# Replacements at a Nanobody Interface on an ABM Domain-Containing Protein

The target is an ABM domain-containing protein from an Acidobacteriota bacterium, and the binder is a nanobody.

Target sequence: MTAVIALVWMFDVRPDMTHDFERFYGADGDWTALSRRSRSFLGSSFLKDIASSSRYLLVEYWGEMVVYEKHVASFEKAIEALQRERDRFVLRMDAVGVFNALDTPDRKGPTWSRRGG

Starting nanobody sequence: EVQLVESGGGLVQPGGSLRLSCAASGVTSSNYAMGWFRQAPGKGREFVATHDRSGGLFRTNYADSVKGRFTISRDNAGNSVYLQMNSLRAEDTAVYYCLFHDGGFSRRAEDYDYWGQGTQVTVSS

Structure prediction before any mutation:
Amino acid sequence: MTAVIALVWMFDVRPDMTHDFERFYGADGDWTALSRRSRSFLGSSFLKDIASSSRYLLVEYWGEMVVYEKHVASFEKAIEALQRERDRFVLRMDAVGVFNALDTPDRKGPTWSRRGG
Amino acid sequence: EVQLVESGGGLVQPGGSLRLSCAASGVTSSNYAMGWFRQAPGKGREFVATHDRSGGLFRTNYADSVKGRFTISRDNAGNSVYLQMNSLRAEDTAVYYCLFHDGGFSRRAEDYDYWGQGTQVTVSS
């Protein structure tokens, strides 16, 4: 079984642009649409800080780091354009790190929920 | 511990050009921002430009006041950053500080823990 990796970012977002930021990384957003071009993209957890209405954490799940790196290289110009759009909303963006996604007990929530048809 | 060495400041006439350099040592992360803030006499620190490599992606950010005139770049090794300043104006006169942030870019001065000692840029006829 190949280990799933998680790429984690933290953002401080301009308070008057949080709606645009949430759309950008949301399920129908342009960033998510580009990530979905790769079969190794396994989804994301997009989290808003309870204590701060302008702070977010993004966790993207990928099957392999090398495939993520090839995805970035293959779509470099498109990613650069999306980054320029995203950066208009953002005061601070940190790459928190890259992690192995370890097995955990049953998970219930948006990431693991399935809807009937 | 990150250490920053900057150079390239000086006196120049309006419309002239200068190139600032900053070399970083002690860098242990592949995801960091380097760039420039400036401080004019009696003013607060103002964001100028950053170049960062976050999540394997390169990007640049500029203050609106310098877009089209200033270009930030990084060398092949990635540990030095340069600011090419063209079409300089009197209002560009300031001390320019090189900065480093582990993890990515920020437009806020308080988010940067590592700062150079500054290099004076003076634009005067």
């Amino acid at each position: 079984m190949t280990a799933v990796i998680a790429l984690v970012w933290m953002f401080d977002v301009r308070p008057d642009m949080t709606h645009d930021f949430e759309r950008f990384y949301g399920a129908d957003g342009d960033w998510t649409a580009l990530s979905r071009r790769s079969r190794s993209f396994l989804g994301s957890s997009f989290l808003k800080d309870i204590a701060s209405s302008s702070r977010y954490l993004l966790v993207e799940y990928w099957g392999e780091m090398v495939v993520y790196e090839k995805h970035v290289a293959s779509f470099e110009k498109a990613i650069e354009a999306l980054q320029r759009e995203r950066d208009r909303f953002v005061l601070r963006m940190d790459a928190v790190g890259v992690f192995n996604a370890l097995d955990t007990p049953d998970r219930k929530g948006p990431t693991w929920s399935r809807r009937g048809g | 511990e990150v250490q920053l060495v900057e150079s390239g400041g000086g006196l120049v006439q309006p419309g002239g050009s200068l190139r600032l350099s900053c070399a970083a040592s002690g860098v242990t992360s592949s995801n960091y921002a380097m760039g420039w803030f400036r401080q004019a006499p009696g003013k607060g620190r103002e964001f100028v430009a950053t170049h960062d490599r976050s999540g394997g992606l390169f990007r640049t950010n500029y203050a609106d006041s310098v877009k089209g005139r200033f270009t930030i770049s990084r060398d092949n090794a990635g540990n030095s950053v340069y600011l090419q300043m063209n079409s300089l104006r009197a209002e560009d006169t300031a001390v320019y500080y090189c900065l480093f942030h582990d993890g990515g870019f920020s437009r806020r001065a308080e988010d940067y823990d590592y700062w150079g000692q500054g290099t004076q840029v003076t634009v005067s006829s």

Every structure and every binding effect described here was computed; none was measured.

## Round 1: G103N with R108Y

Both replacements lay in CDR3 of the nanobody; residues are numbered sequentially along each chain. G103 paired backbone to backbone with the target's A95. R108 formed a salt bridge with the target's D12 and packed against it, although it also sat near the like-charged R92 of the target. The round put an amide side chain at 103 and a neutral aromatic ring at 108.

Together, the two replacements were predicted to impair binding severely, and the working design stayed as it was. The model gave no dependable placement for either new residue, so their contacts cannot be described. Tyrosine carries no positive charge to offer D12, which may have contributed, but this round could not separate the two changes.

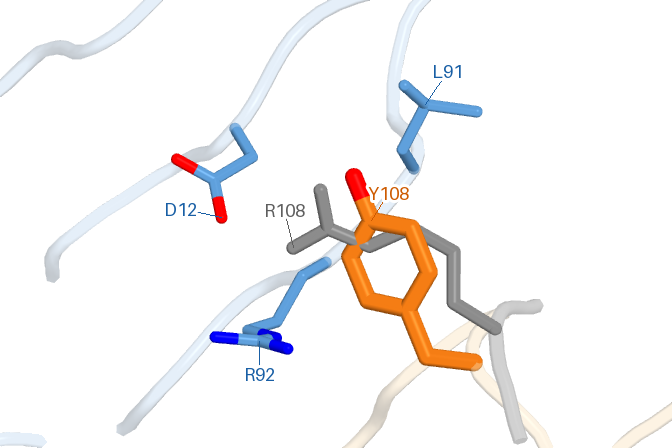
Close-up of R108Y near the target's D12, L91 and R92, with the old side chain in gray, the new one in orange and the target's residues in blue. In every panel, a dashed line is a polar contact in that particular model; only those that persist from model to model count as bonds in the text.

## Round 2: F105Q

F105, also in CDR3, packed its ring against the target's D87, V90 and M93, while its backbone paired with that of M93. Glutamine replaced the ring with a flexible, polar amide.

The modelled effect was a large loss of binding, and F105 was retained. No reliable pose emerged for Q105. A likely reason is that a polar side chain is a poor substitute for an aromatic one beside the apolar V90 and M93.

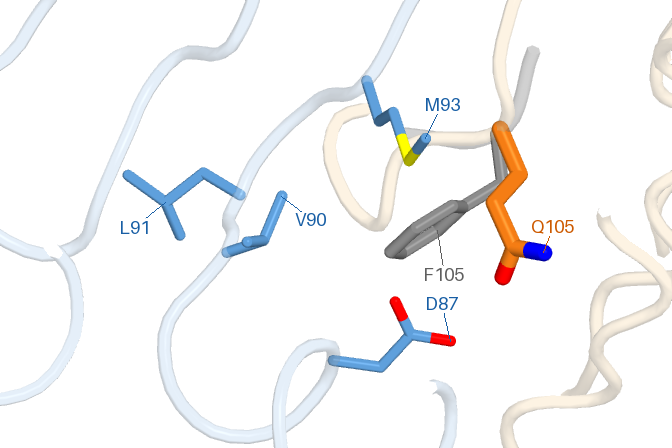
Close-up of F105Q, laid onto the earlier design's pose, with the target's D87, V90, L91 and M93.

## Round 3: R107Y

The backbone of R107 in CDR3 paired with that of the target's L91. Its side chain came near the target's R14, another positive charge. Tyrosine removed the charge and brought in an aromatic ring.

R107Y was predicted to impair binding by a wide margin, so the working design kept its arginine. Y107 could not be placed with confidence. The contacts do not explain the result: the replacement took away a like-charge neighbor, and a backbone pairing does not in itself require arginine.

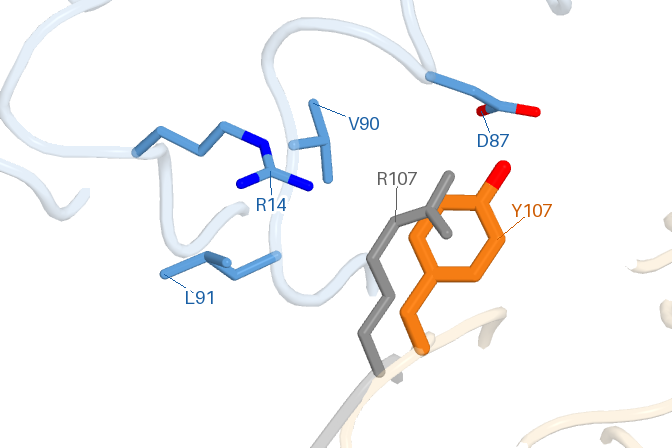
Close-up of R107Y with the target's R14, D87, V90 and L91.

## Round 4: G56L

This round moved to CDR2, where G56 made no lasting contact with the target. Leucine gave the position a branched, apolar side chain in place of glycine's single hydrogen.

The replacement was predicted to improve binding, and G56L was carried forward. L56 packed against Y68 and E69, which lie on a helix of the target. The gain probably came from filling space beside the ring of Y68 with an apolar group, where glycine had nothing to offer.

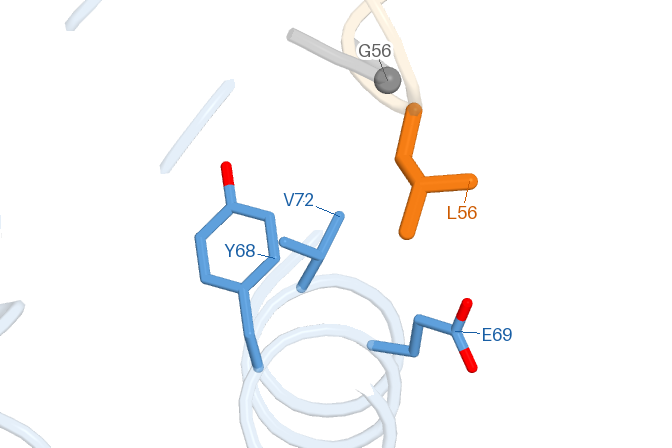
Close-up of G56L with the target's Y68, E69 and V72.

## Round 5: F105Y

In the working design, now with L56, F105 packed against the target's D87 and M93 and kept its backbone pairing with M93. Tyrosine preserved the aromatic ring and added a hydroxyl group.

Despite the similarity of the two residues, the computed result was a large loss of binding, and F105 stayed. Y105 still packed on M93, retained the backbone pairing and gained a hydrogen bond to D87. Meanwhile, the nanobody's N61 lost its own hydrogen bond to D87. The added polar group may therefore have exchanged one D87 contact for another, though that exchange alone does not account for so large a drop.

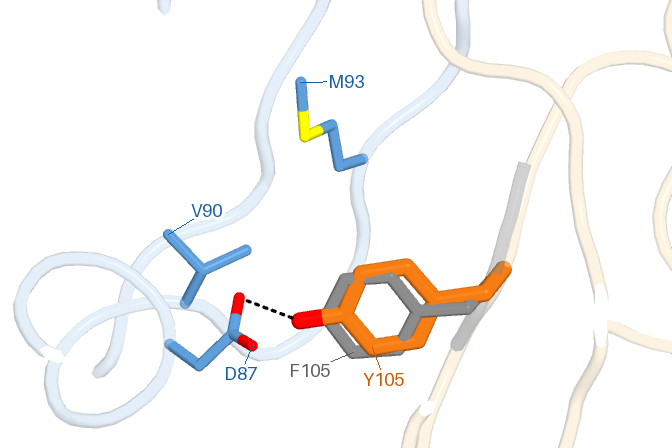
Close-up of F105Y with the target's D87, V90 and M93.

## Round 6: D102N with F105E

D102, in CDR3, had no steady contact with the target. F105 had the role described in the previous round. The pair of replacements neutralized the acid at 102 and introduced one at 105.

Binding was predicted to be strongly impaired, and neither replacement was kept. The model settled on no trustworthy position for N102 or E105. Glutamate would bring a negative charge close to the target's acidic D87 and would lack the ring that packed on M93, a plausible source of trouble. The share belonging to D102N remains unknown.

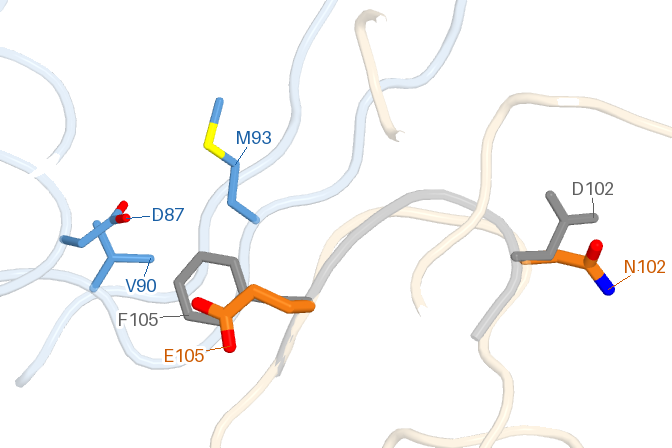
Close-up of D102N and F105E, laid onto the earlier design's pose, with the target's D87, V90 and M93.

## Round 7: F58S with G104P

F58 in CDR2 made only slight contact with the target's Q83, and G104 in CDR3 lay at the margin of M93 and D94. Serine shortened the first side chain and made it polar; proline put a rigid ring into the second position.

The combination was predicted to impair binding severely, leaving the working design unchanged. Neither S58 nor P104 had a reliable pose. Proline restricts the backbone far more than glycine does, which could have disturbed the CDR3 loop, but the two effects were not separated.

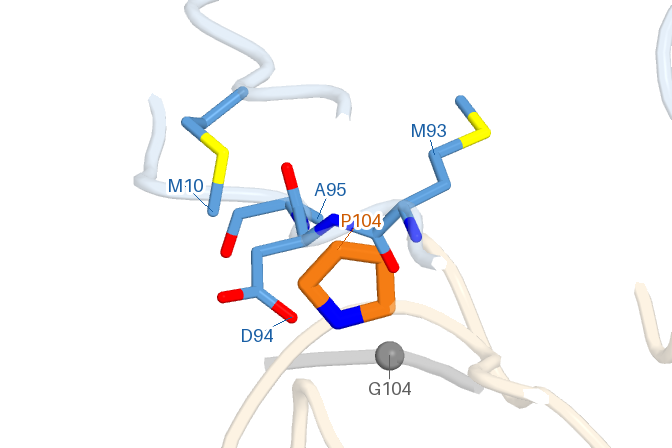
Close-up of G104P, laid onto the earlier design's pose, with the target's M10, M93, D94 and A95.

## Round 8: H101N

H101 stood in CDR3, hydrogen-bonded to R92 and D94 on a strand of the target. Asparagine is also polar, but smaller.

This single replacement was predicted to impair binding, though less drastically than those at F105, and H101 was retained. N101 kept only marginal contact with R92 and D94, without the hydrogen bonds. Its shorter side chain probably reached them less well.

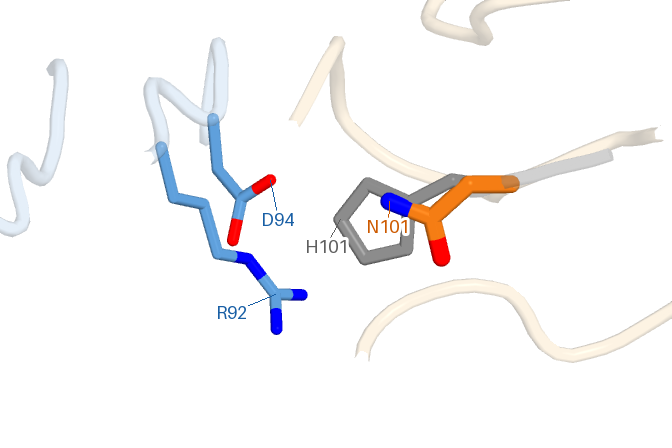
Close-up of H101N with the target's R92 and D94.

## Round 9: R108Q

Here R108 was changed alone. As before, it packed on the target's D12 and bridged to it, with the target's R92 nearby. Glutamine kept a fairly long, polar side chain but gave up the positive charge.

The prediction was a steep loss of binding, and R108 remained. Q108 had no dependable placement. As glutamine is polar yet neutral, the result suggests that the charge opposite D12 matters, and that losing it outweighs any relief from the proximity to R92.

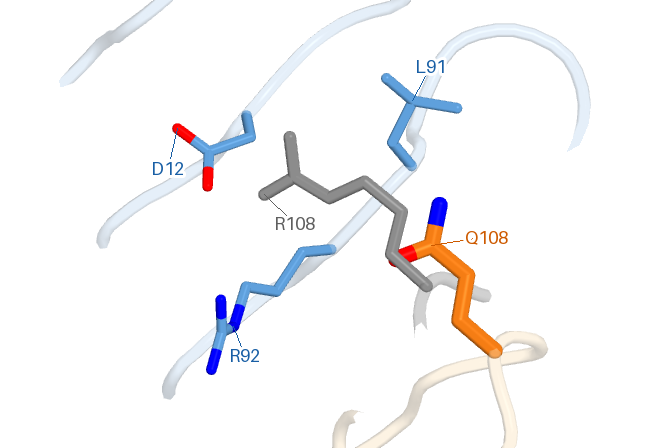
Close-up of R108Q with the target's D12, L91 and R92.

## Round 10: F58A with F105L and R107S

Three positions changed at once. F58 touched the target's Q83 lightly. F105 packed on D87 and M93 and paired with the backbone of M93. R107 paired with the backbone of L91, and its side chain hydrogen-bonded to the backbone of D87 and V90, with R14 nearby. All three replacements were smaller than the residues they displaced.

The set was predicted to impair binding strongly and was not adopted. None of the new residues could be located with confidence. A general loss of side-chain bulk and reach is one possible reason, but no single replacement can be blamed.

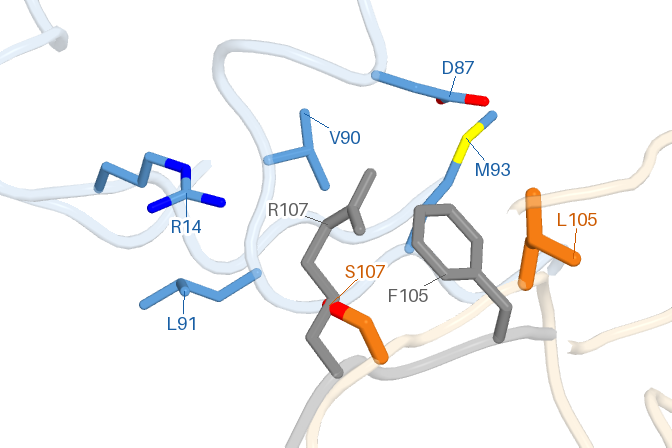
Close-up of F105L and R107S, laid onto the earlier design's pose, with the target's R14, D87, V90, L91 and M93.

## Round 11: F105E with S106Q

F105 again supplied its ring to D87 and M93. Next to it, S106 used its side chain to hydrogen-bond to the backbone of the target's L91 and also packed on R92. The replacements put an acid at 105 and a longer amide at 106.

A severe loss of binding was predicted, and the working design was kept. Neither new side chain had a reliable pose. As in round 6, an acid near D87 is a likely liability, while the bulkier Q106 may have fitted less well than serine; the round does not say how much each contributed.

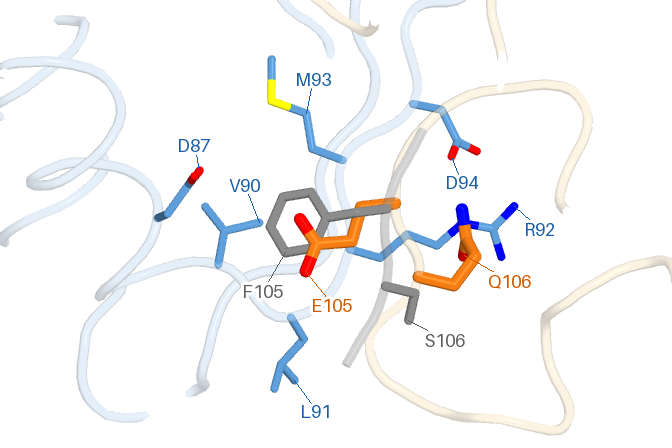
Close-up of F105E and S106Q, laid onto the earlier design's pose, with the target's D87, V90, L91, R92, M93 and D94.

## Round 12: S54L with G55N and H101N

Two CDR2 replacements joined the H101N change from round 8. S54 lightly touched the target's W9 and A95, G55 had no steady contact, and H101 hydrogen-bonded to R92 and D94.

This combination was predicted to improve binding, and all three replacements entered the working design. L54 packed on M93 and A95, and its backbone hydrogen-bonded to W9. N55 packed on L7 and W9, its side chain hydrogen-bonded to the backbone of V8 and G97, and its backbone bonded to Y68. Nearby, L56 reached M65, and L57 packed on W9 and W31. On the other side of the ledger, N61 lost its bond to D87, F105 lost its packing on D87 and M93, and N101 made only marginal contact.

Since H101N alone had been unfavorable, the benefit more likely came from the CDR2 pair, through added apolar surface and hydrogen bonding. S54L and G55N were not tested apart.

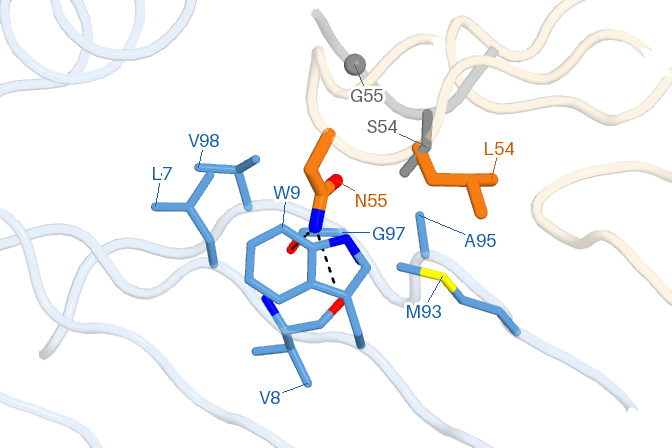
Close-up of S54L and G55N with the target's L7, V8, W9, M93, A95, G97 and V98.

## Round 13: R107N

In the updated working design, R107 kept its backbone pairing with the target's L91. Asparagine made the side chain shorter and neutral.

R107N was predicted to impair binding, and R107 stayed in place. N107 held no steady contact with the target. Other CDR3 contacts went too: S106 and D111 no longer packed on R92, and R108 lost its salt bridge with D12. A short polar side chain probably offers little to the apolar V90 and L91, though why its neighbors were affected is unclear.

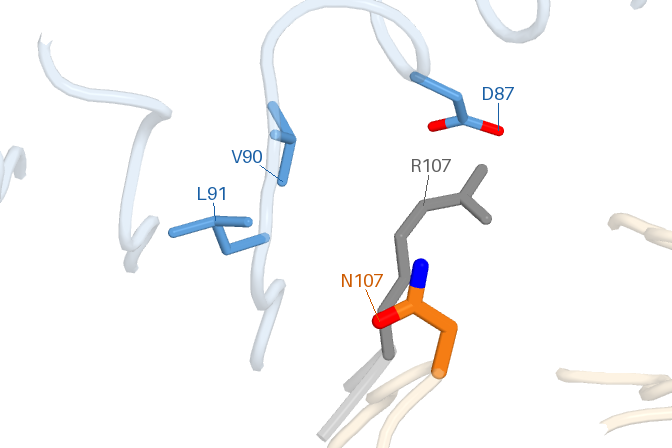
Close-up of R107N with the target's D87, V90 and L91.

## Round 14: R107Y

The replacement from round 3 returned, now in a design carrying L54, N55, L56 and N101. R107 still paired with the backbone of L91.

This time R107Y was predicted to improve binding, and Y107 was carried forward. It kept the backbone pairing and packed on V90 and L91. F105 recovered its packing on M93, and S106 its hydrogen bond to the backbone of L91. An aromatic ring suits these apolar neighbors. The reversal since round 3 implies that the surrounding sequence matters, but which of the earlier replacements made the difference was not isolated.

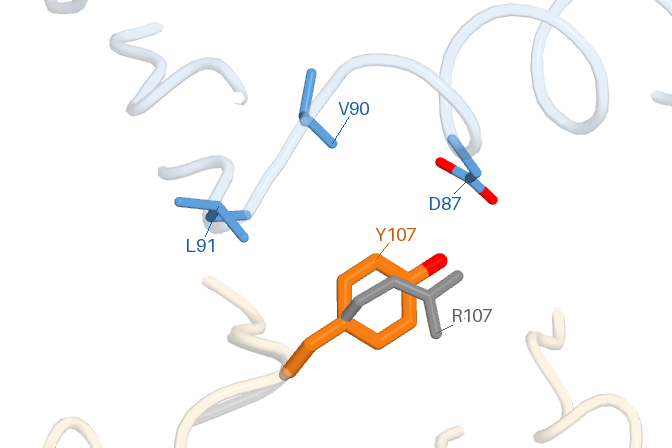
Close-up of R107Y with the target's D87, V90 and L91.

## Round 15: D52S with F58Y

Both positions were in CDR2. D52 made no steady contact with the target, while the backbone of F58 hydrogen-bonded to Q83. Serine removed a negative charge at 52, and tyrosine added a hydroxyl at 58.

The pair was predicted to improve binding, and both replacements were kept. S52 still touched nothing steadily, and Y58 kept the same backbone bond. The changes appeared elsewhere: N55 packed on G97, N61 regained its hydrogen bond to D87, and R108 packed on L91. The contacts at the two altered positions do not explain the gain, nor can it be divided between them.

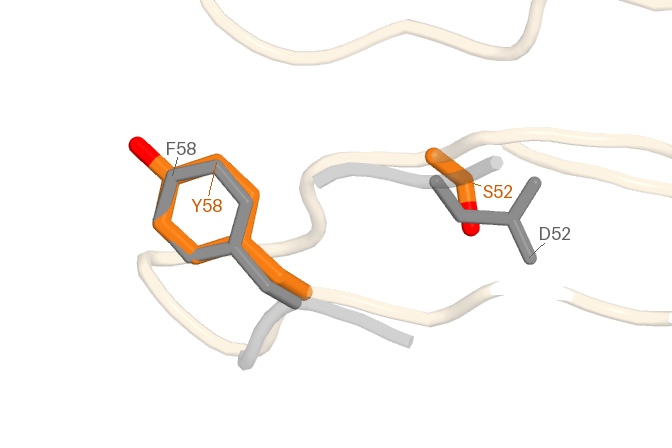
Close-up of D52S and F58Y, where no target residue is close enough to be drawn.

## The final design

The working design after this round was the best overall, with D52S, S54L, G55N, G56L, F58Y, H101N and R107Y. Its binding was predicted to be far better than that of the starting nanobody.

Final nanobody sequence: EVQLVESGGGLVQPGGSLRLSCAASGVTSSNYAMGWFRQAPGKGREFVATHSRLNLLYRTNYADSVKGRFTISRDNAGNSVYLQMNSLRAEDTAVYYCLFNDGGFSYRAEDYDYWGQGTQVTVSS

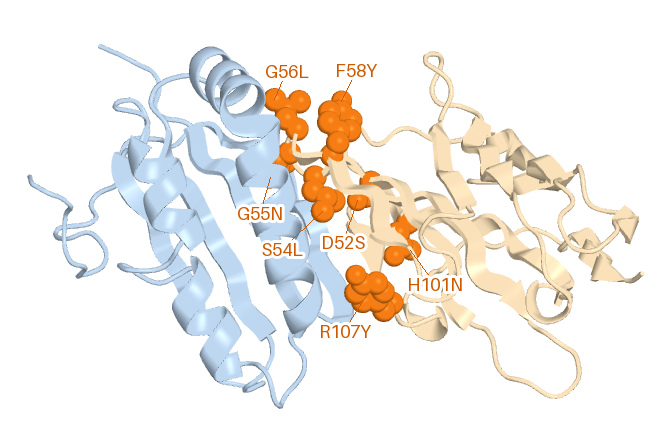
The whole final complex, with the target in pale blue, the binder in pale orange and the side chains that differ from the start as orange spheres.

## What this target wants from a binder

The predictions favor a nanobody that uses CDR2 and CDR3 together. In CDR2, position 56 favors an apolar side chain against Y68 and E69, the clearest single gain. Leucine at 54 and asparagine at 55 are favored as a pair, covering the target's W9, M93 and A95 and reaching the backbone of V8 and G97. Serine at 52 and tyrosine at 58 are also favored only as a pair, for reasons the contacts leave open.

In CDR3, position 105 favors phenylalanine beside M93. Glutamine and even tyrosine were strongly unfavorable there, and glutamate and leucine fared no better in combinations. Position 108 favors arginine, whose positive charge answers D12; neutral glutamine was strongly unfavorable alone, as was tyrosine alongside G103N. Position 107 favors tyrosine against V90 and L91, but only in the later sequence context, while asparagine was unfavorable there.

Histidine at 101 was better than asparagine when that change was made alone, so N101 may be tolerated in the final design rather than helpful. The predictions advise against an acid at 105 near D87, and against losing the charge at 108. They also urge caution with proline at 104, asparagine at 103 and glutamine at 106, each of which appeared only in unfavorable combinations.